# Mutating an antibody Fv against a SnoaL-like protein

The target is a SnoaL-like protein from Marinicella.

Target sequence: MNNDPLKITELYFNLSNQANLNAIELLFHPEATYSSAHTGLYYGIDDIMAMMKKFFDQFSSIHWQINAMKATDQHITETEFTCLTTDHSGVVVERSGVERLVVVDALIRHVEVR

Starting Fv, numbered sequentially along each chain: VH: EVQLVESGGGLVQPGGSLRLSCAASGYTFSSQAYNWVRQAPGKGLEWVGDIFRYGKDANYNQNFKDRFTISRDKSKNTAYLQMNSLRAEDTAVYYCARFNIQPLLAFGIDYWGQGTLVTVSS VL: DIQMTQSPSSLSASVGDRVTITCRASESSDDDLLNAFNWFQQKPGKAPKLLIYSESKQKSGVPSRFSGSGSGTDFTLTISSLQPEDFATYYCHQWMLDTSAFGQGTKVEIK

In silico complex, binder last:
Amino acid sequence: MNNDPLKITELYFNLSNQANLNAIELLFHPEATYSSAHTGLYYGIDDIMAMMKKFFDQFSSIHWQINAMKATDQHITETEFTCLTTDHSGVVVERSGVERLVVVDALIRHVEVR
Amino acid sequence: EVQLVESGGGLVQPGGSLRLSCAASGYTFSSQAYNWVRQAPGKGLEWVGDIFRYGKDANYNQNFKDRFTISRDKSKNTAYLQMNSLRAEDTAVYYCARFNIQPLLAFGIDYWGQGTLVTVSS
Amino acid sequence: DIQMTQSPSSLSASVGDRVTITCRASESSDDDLLNAFNWFQQKPGKAPKLLIYSESKQKSGVPSRFSGSGSGTDFTLTISSLQPEDFATYYCHQWMLDTSAFGQGTKVEIK
Repeated sequence: MNNDPLKITELYFNLSNQANLNAIELLFHPEATYSSAHTGLYYGIDDIMAMMKKFFDQFSSIHWQINAMKATDQHITETEFTCLTTDHSGVVVERSGVERLVVVDALIRHVEVR
Repeated sequence: EVQLVESGGGLVQPGGSLRLSCAASGYTFSSQAYNWVRQAPGKGLEWVGDIFRYGKDANYNQNFKDRFTISRDKSKNTAYLQMNSLRAEDTAVYYCARFNIQPLLAFGIDYWGQGTLVTVSS
Repeated sequence: DIQMTQSPSSLSASVGDRVTITCRASESSDDDLLNAFNWFQQKPGKAPKLLIYSESKQKSGVPSRFSGSGSGTDFTLTISSLQPEDFATYYCHQWMLDTSAFGQGTKVEIK
């Protein structure tokens, strides 16, 4: 069975919906990179997890709706999502995007979200 | 080579407090959780709790949650165990440990310190 | 919290014997990416050391006579031919993401 990138990607989104930063940290290679059209480029697990903590702390709830998910090659997954956030004042924002994960040896090496 | 060194143990009276430290050094998957594990004289191992780098809170064995606090200083690569309202039954060797043992990884690794003795007696 | 029950609490055995230690966890975990069931060895005056992780995987450098098996809530450590250096206390251990527990230990003594 050779679908580890899809299993890791599914787990990554499930953990994101739980805001489970401890478990998310376990999925990343220490030298992984993260690129977001909205927040910039992050290098290494320390910067990535600091960004995620800051991002998740802004909201009382976050939900990532997965609209499609596929492997585009043996190491890359592509996920179309809709993200619904509620901030601490109760303001709800909806955003759609595409997220690509590069997964090698069951560890995330790069995340690109647009 | 990874090394974990506990410190801060010693003799304390019932009702007192101690803070234990676990300093980590060496190359590693350094984002792994710090675990505190204790062992009373002649007894088995007891998990006290753990802390991840950026998790929201530490996790605790429920027996200690009201009296013990685990924290971490990322800049010093050090974890702490603050013990309050100590009792005679808290007398134990306290180990710091880090594990890389989840199913996805290609190999299992454990790192243990040598332990620090805490003695609670009047 | 997880309750881990080992059996037996102690045993006496001779060099060359096959030794079996069992462990039962009070909770099963179905998430195979976030849970690990492990076995540790501890000799007097020393820190524990990992023998078996993720139910049946040997840590590097552990002799082949040590094997682990089981699933769900029931797990077994087997020492196929006991050696003099194997007289120690053995602990089962379960790690879940937000909690962890050790069994009470099994002391293996020379007969």

All structures and binding effects described here are predicted by computation, and none is measured.

## Trial 1

What does light-chain L97->Y, in CDR-L3, do for the starting design?

Result: The ranking is about the same, and the start remains the working design. Neither version has a reliably modelled position on the target, so there are no contacts to compare.

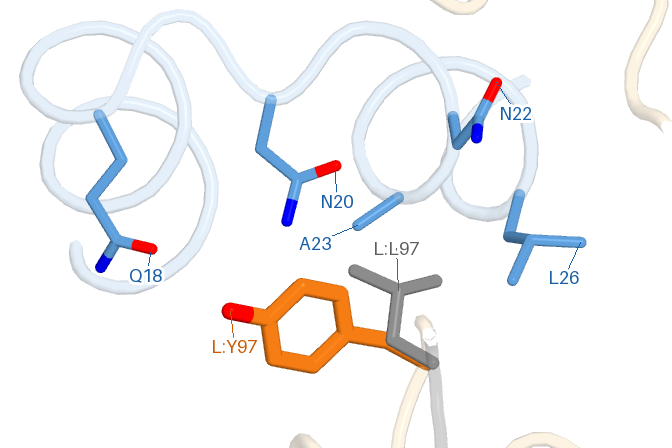
Light-chain L97->Y, with the old side chain gray, the new one orange, and target Q18, N20, N22, A23 and L26 blue. Dashes in these pictures mark polar contacts in a single prediction; a bond that most other predictions lack is treated as absent in the text.

## Trial 2

What about removing a hydroxyl from CDR-H1, with heavy-chain S31->A?

Result: The variant scores level with the working design and is set aside. Its placement on the target is still uncertain.

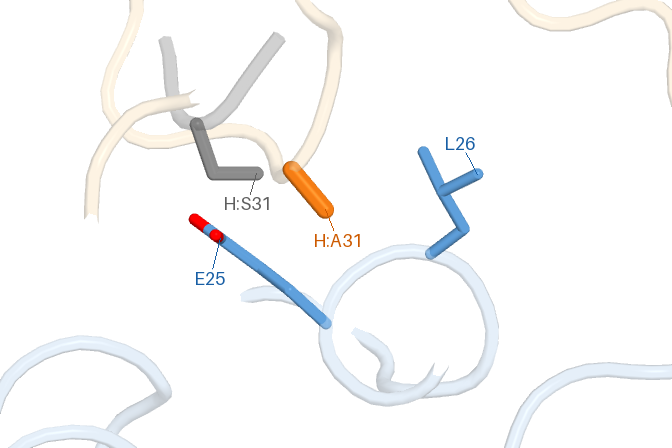
Heavy-chain S31->A with target E25 and L26.

## Trial 3

How does light-chain L97->V fare?

Result: Predicted binding is stronger, and the mutation is kept. The antibody now takes up a defined position, with light-chain V97 against target A23. Neither leucine nor tyrosine achieves this, which suggests that a compact side chain fits best against this helix.

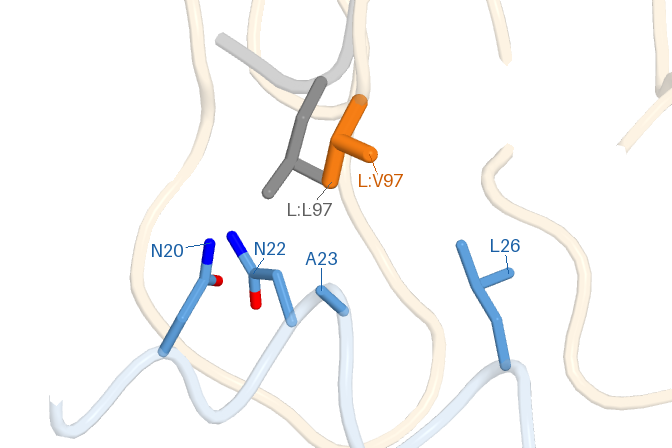
Light-chain L97->V with target N20, N22, A23 and L26.

## Trial 4

What comes of heavy-chain K56->Q + heavy-chain L104->W + light-chain D31->T?

Result: Predicted affinity holds about steady, and none of the three is kept. Heavy-chain L104 touches only target I8, whereas tryptophan also reaches L11, L26 and L27 and makes a backbone hydrogen bond to N3. Heavy-chain position 56 stays against target L21 but loses its backbone hydrogen bond to N22. Light-chain position 31 gives up a glancing contact with target L11. These gains and losses may cancel.

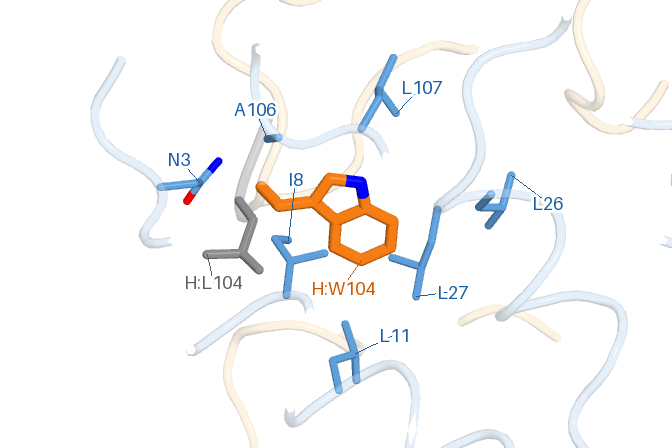
Heavy-chain L104->W with target residues including N3, I8, L11, L26 and L27.

## Trial 5

Does heavy-chain F107->V, in CDR-H3, make a difference?

Result: It ranks about the same, so phenylalanine stays. Neither side chain makes lasting contact with the target, which probably explains the tolerance.

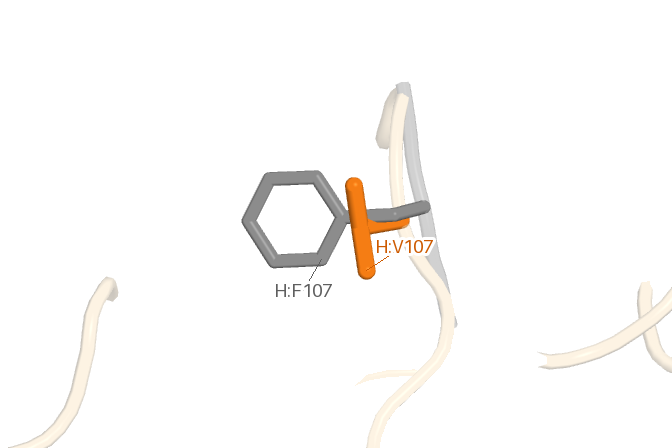
Heavy-chain F107->V, with the old binder laid onto the new pose and no target residue near enough to draw.

## Trial 6

What would you expect from heavy-chain Y27->W + heavy-chain Y54->G + light-chain V97->R?

Result: Predicted affinity falls, and the set is dropped. In the working design, heavy-chain Y27 touches target P30, and light-chain V97 touches target A23. Heavy-chain Y54 lies against target E25, I45, D46 and M49, with a backbone hydrogen bond to E25. The variant can no longer be placed reliably. Losing a ring or crowding the valine's site could be responsible, but this trial cannot separate the three mutations.

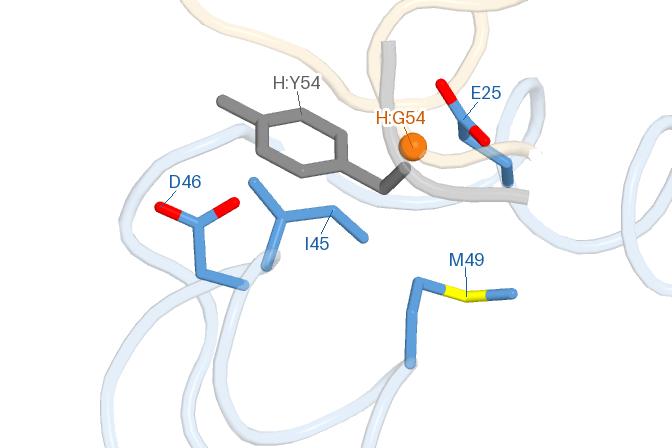
Heavy-chain Y54->G, laid onto the earlier design's pose, with target E25, I45, D46 and M49.

## Trial 7

What happens when heavy-chain F29->L makes an aromatic CDR-H1 residue aliphatic?

Result: Predicted binding is essentially unchanged, and the mutation is not kept. Phenylalanine rests on target L107, while leucine only grazes P30. That L107 contact seems to contribute little here.

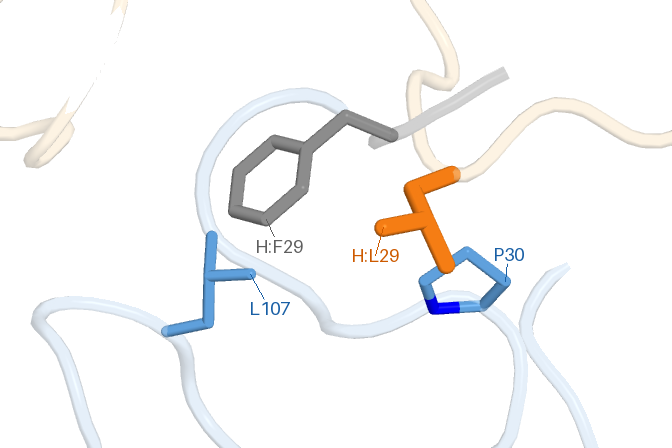
Heavy-chain F29->L with target P30 and L107.

## Trial 8

How does CDR-H3 respond to heavy-chain L104->P?

Result: The variant scores below the working design and is discarded. Leucine touches target I8, but with proline the complex has no dependable arrangement. Proline restricts the backbone and lacks an amide hydrogen, so it may distort the loop.

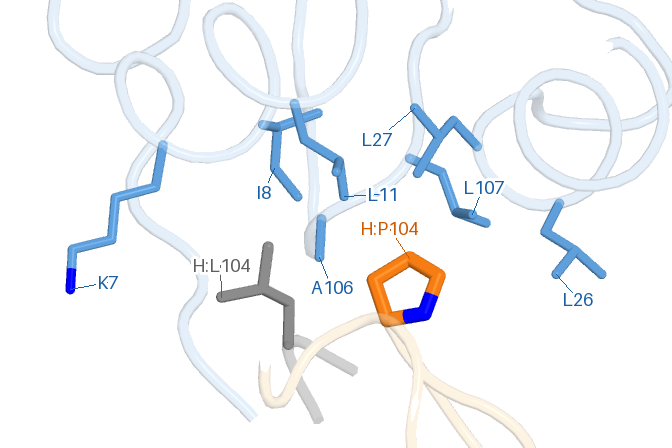
Heavy-chain L104->P with target residues including I8, L11, L26 and L27.

## Trial 9

What if heavy-chain Y27->G removes a side chain altogether?

Result: The ranking hardly moves, and tyrosine stays. Its contact with target P30 disappears, as does the backbone hydrogen bond from heavy-chain R53 to target E25. Neither appears essential.

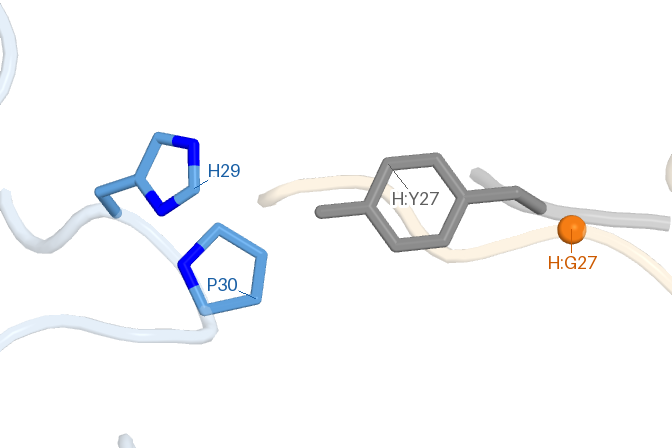
Heavy-chain Y27->G with target H29 and P30.

## Trial 10

What follows when heavy-chain R53->N takes a charge out of CDR-H2?

Result: Predicted affinity is about the same, so arginine remains. Both residues make the backbone hydrogen bond to target E25, as one might expect of a bond that needs no particular side chain. Heavy-chain L105 gains a contact with target A106, without evident benefit.

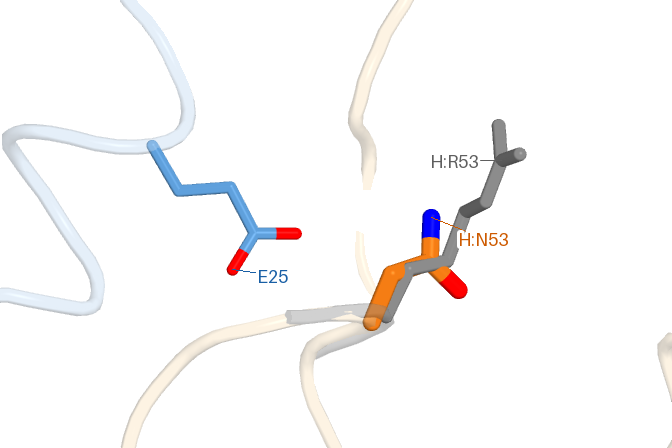
Heavy-chain R53->N with target E25.

## Trial 11

Where does the heavy-chain combination S31->G + F52->R + L104->R rank?

Result: It ranks higher and becomes the working design. Heavy-chain S31 lies against target E25, whereas glycine makes a backbone hydrogen bond to D46. Heavy-chain F52 touches target N22, E25 and L26, while arginine keeps N22 and forms a salt bridge with E25. Heavy-chain position 104 moves from target I8 to A106 and L107.

The antibody also shifts on the target. Heavy-chain F29 gains target P30, and heavy-chain I101 gains target E25. Heavy-chain R53 and Y54 lose their backbone hydrogen bonds to target E25, though the tyrosine gains a hydrogen bond to N22. Charge pairing plausibly helps, but no single mutation can take the credit.

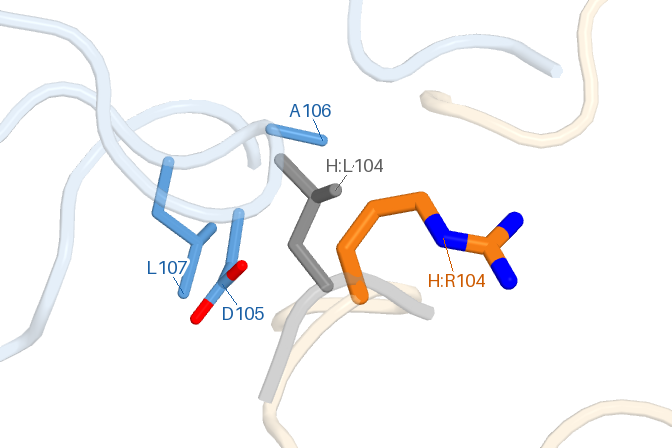
Heavy-chain L104->R, with the old binder laid onto the new pose, beside target D105, A106 and L107.

## Trial 12

What does heavy-chain Y27->W do on its own?

Result: It is expected to reduce affinity and is rejected. Neither ring holds a contact with the target in this arrangement. Elsewhere, heavy-chain Y54 loses its hydrogen bond to target N22 and its packing against E25, and heavy-chain Q102 loses target L107. The effect looks indirect, perhaps arising because the bulkier ring nudges neighbouring loops.

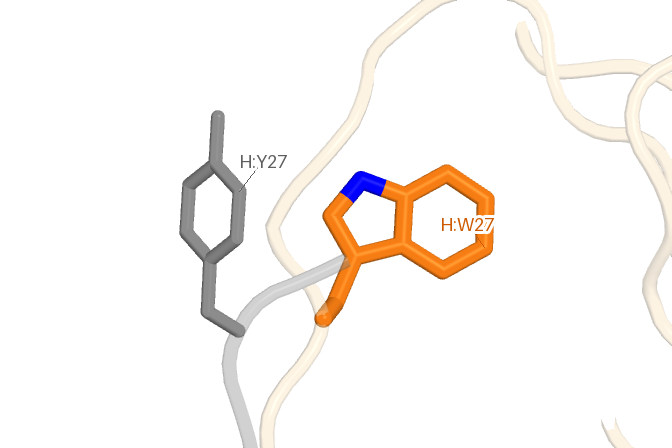
Heavy-chain Y27->W, with the old binder laid onto the new pose and no target residue close enough to show.

## Trial 13

How about a ring in CDR-H3, with heavy-chain L105->F?

Result: Predicted binding is weaker, so leucine stays. Leucine touches only target P30, and phenylalanine adds H29 and L107. However, heavy-chain Y54 again loses its packing against target E25. The added contacts may be worth less than the one they displace.

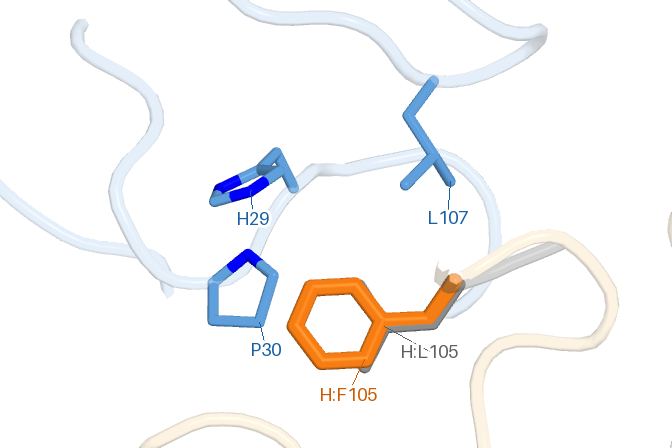
Heavy-chain L105->F with target H29, P30 and L107.

## Trial 14

What is the effect of heavy-chain Y54->W, in CDR-H2?

Result: Predicted affinity rises, and tryptophan joins the working design. Tyrosine hydrogen-bonds to target N22 and E25 and lies against E25 and M49. Tryptophan gives up the N22 bond, keeps the rest, and spreads onto target L21, D46, A50 and K53. Heavy-chain Q102 also gains a hydrogen bond to the backbone of target E25. The indole probably suits this helical surface because it covers more area while still offering a hydrogen-bond donor.

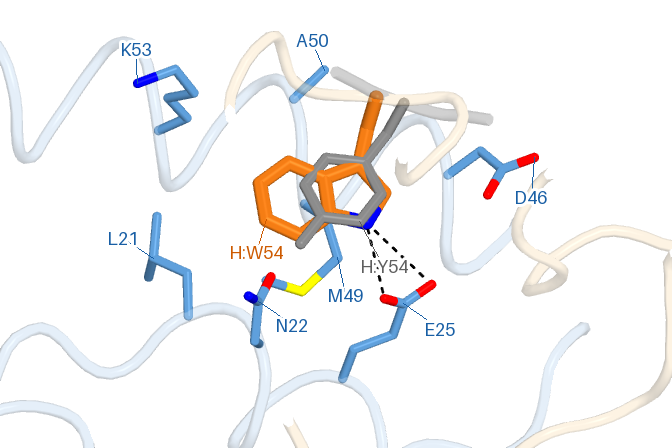
Heavy-chain Y54->W with target L21, N22, E25, D46, M49, A50 and K53.

## Trial 15

What happens when heavy-chain Q102->L swaps an amide for a hydrocarbon of similar size?

Result: The variant scores far below the working design and is dropped. Glutamine hydrogen-bonds to the backbone of target E25 and F28 while nestling against L26, P30 and L107. With leucine, no reliable binding position emerges. Its side chain cannot make those bonds, which suggests that they anchor CDR-H3.

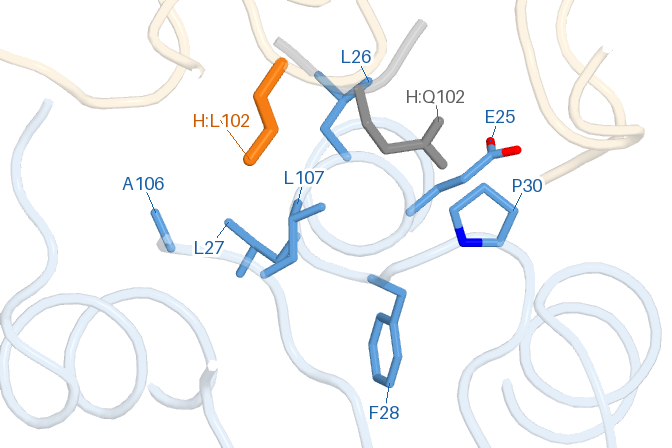
Heavy-chain Q102->L with target residues including E25, L26, F28, P30 and L107.

## Trial 16

How does heavy-chain S30->Y, in CDR-H1, compare with the working design?

Result: It is expected to enhance affinity and is kept. Serine touches target P30 and hydrogen-bonds to the backbone and side chain of D46. Tyrosine instead lies along target H29, P30 and E31 and hydrogen-bonds to E31.

Nearby, heavy-chain F29 gains target Y43 and G44, and heavy-chain Q32 gains target E25. Heavy-chain G31 loses its backbone hydrogen bond to target D46, and heavy-chain W54 loses target A50. Broader packing by CDR-H1 seems to outweigh these losses.

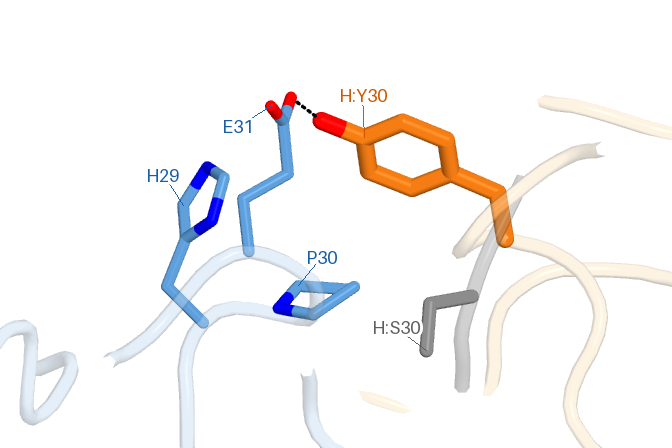
Heavy-chain S30->Y, with the old binder laid onto the new pose, beside target H29, P30 and E31.

## What does this target want from a binder?

The best design overall carries light-chain L97->V and heavy-chain S30->Y + S31->G + F52->R + Y54->W + L104->R. It ranks far higher than the start, and its interface is predicted with confidence.

Final sequence: VH: EVQLVESGGGLVQPGGSLRLSCAASGYTFYGQAYNWVRQAPGKGLEWVGDIRRWGKDANYNQNFKDRFTISRDKSKNTAYLQMNSLRAEDTAVYYCARFNIQPRLAFGIDYWGQGTLVTVSS VL: DIQMTQSPSSLSASVGDRVTITCRASESSDDDLLNAFNWFQQKPGKAPKLLIYSESKQKSGVPSRFSGSGSGTDFTLTISSLQPEDFATYYCHQWMVDTSAFGQGTKVEIK

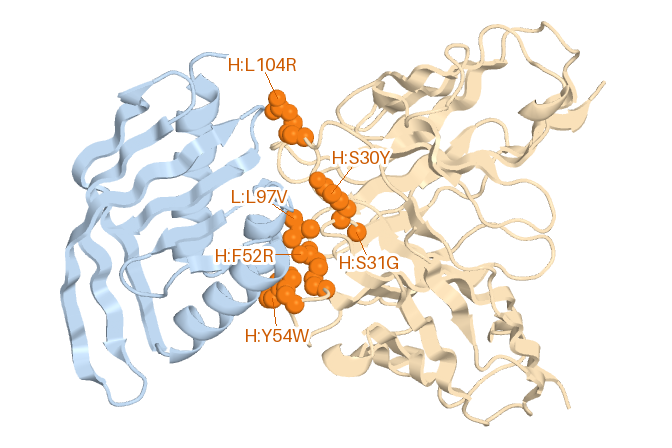
The whole final complex, with the target pale blue, the binder pale orange, and side chains that differ from the start as orange spheres.

The predictions favor an interface led by the heavy chain and centred on target E25 and L26. The clearest preference is for heavy-chain Q102, whose amide bonds to the target backbone. They also favor a broad ring with a hydrogen-bond donor at heavy-chain 54, and a tyrosine at heavy-chain 30 along the target loop from H29 to E31. At light-chain 97, they prefer a compact valine beside target N22 and A23.

Heavy-chain R52 and R53 pair with target E25 and D46, and heavy-chain R104 rests on target A106 and L107, although no trial isolates these interactions. Nonpolar side chains fill out the site: heavy-chain I101 and P103 and light-chain L34 gather around target L26, while heavy-chain F29 reaches target P30 and Y43.

The predictions argue against leucine at heavy-chain 102 above all, and also against proline at 104, phenylalanine at 105 and tryptophan at 27 of that chain. They favor added bulk where it extends the interface while leaving the packing around target E25 intact.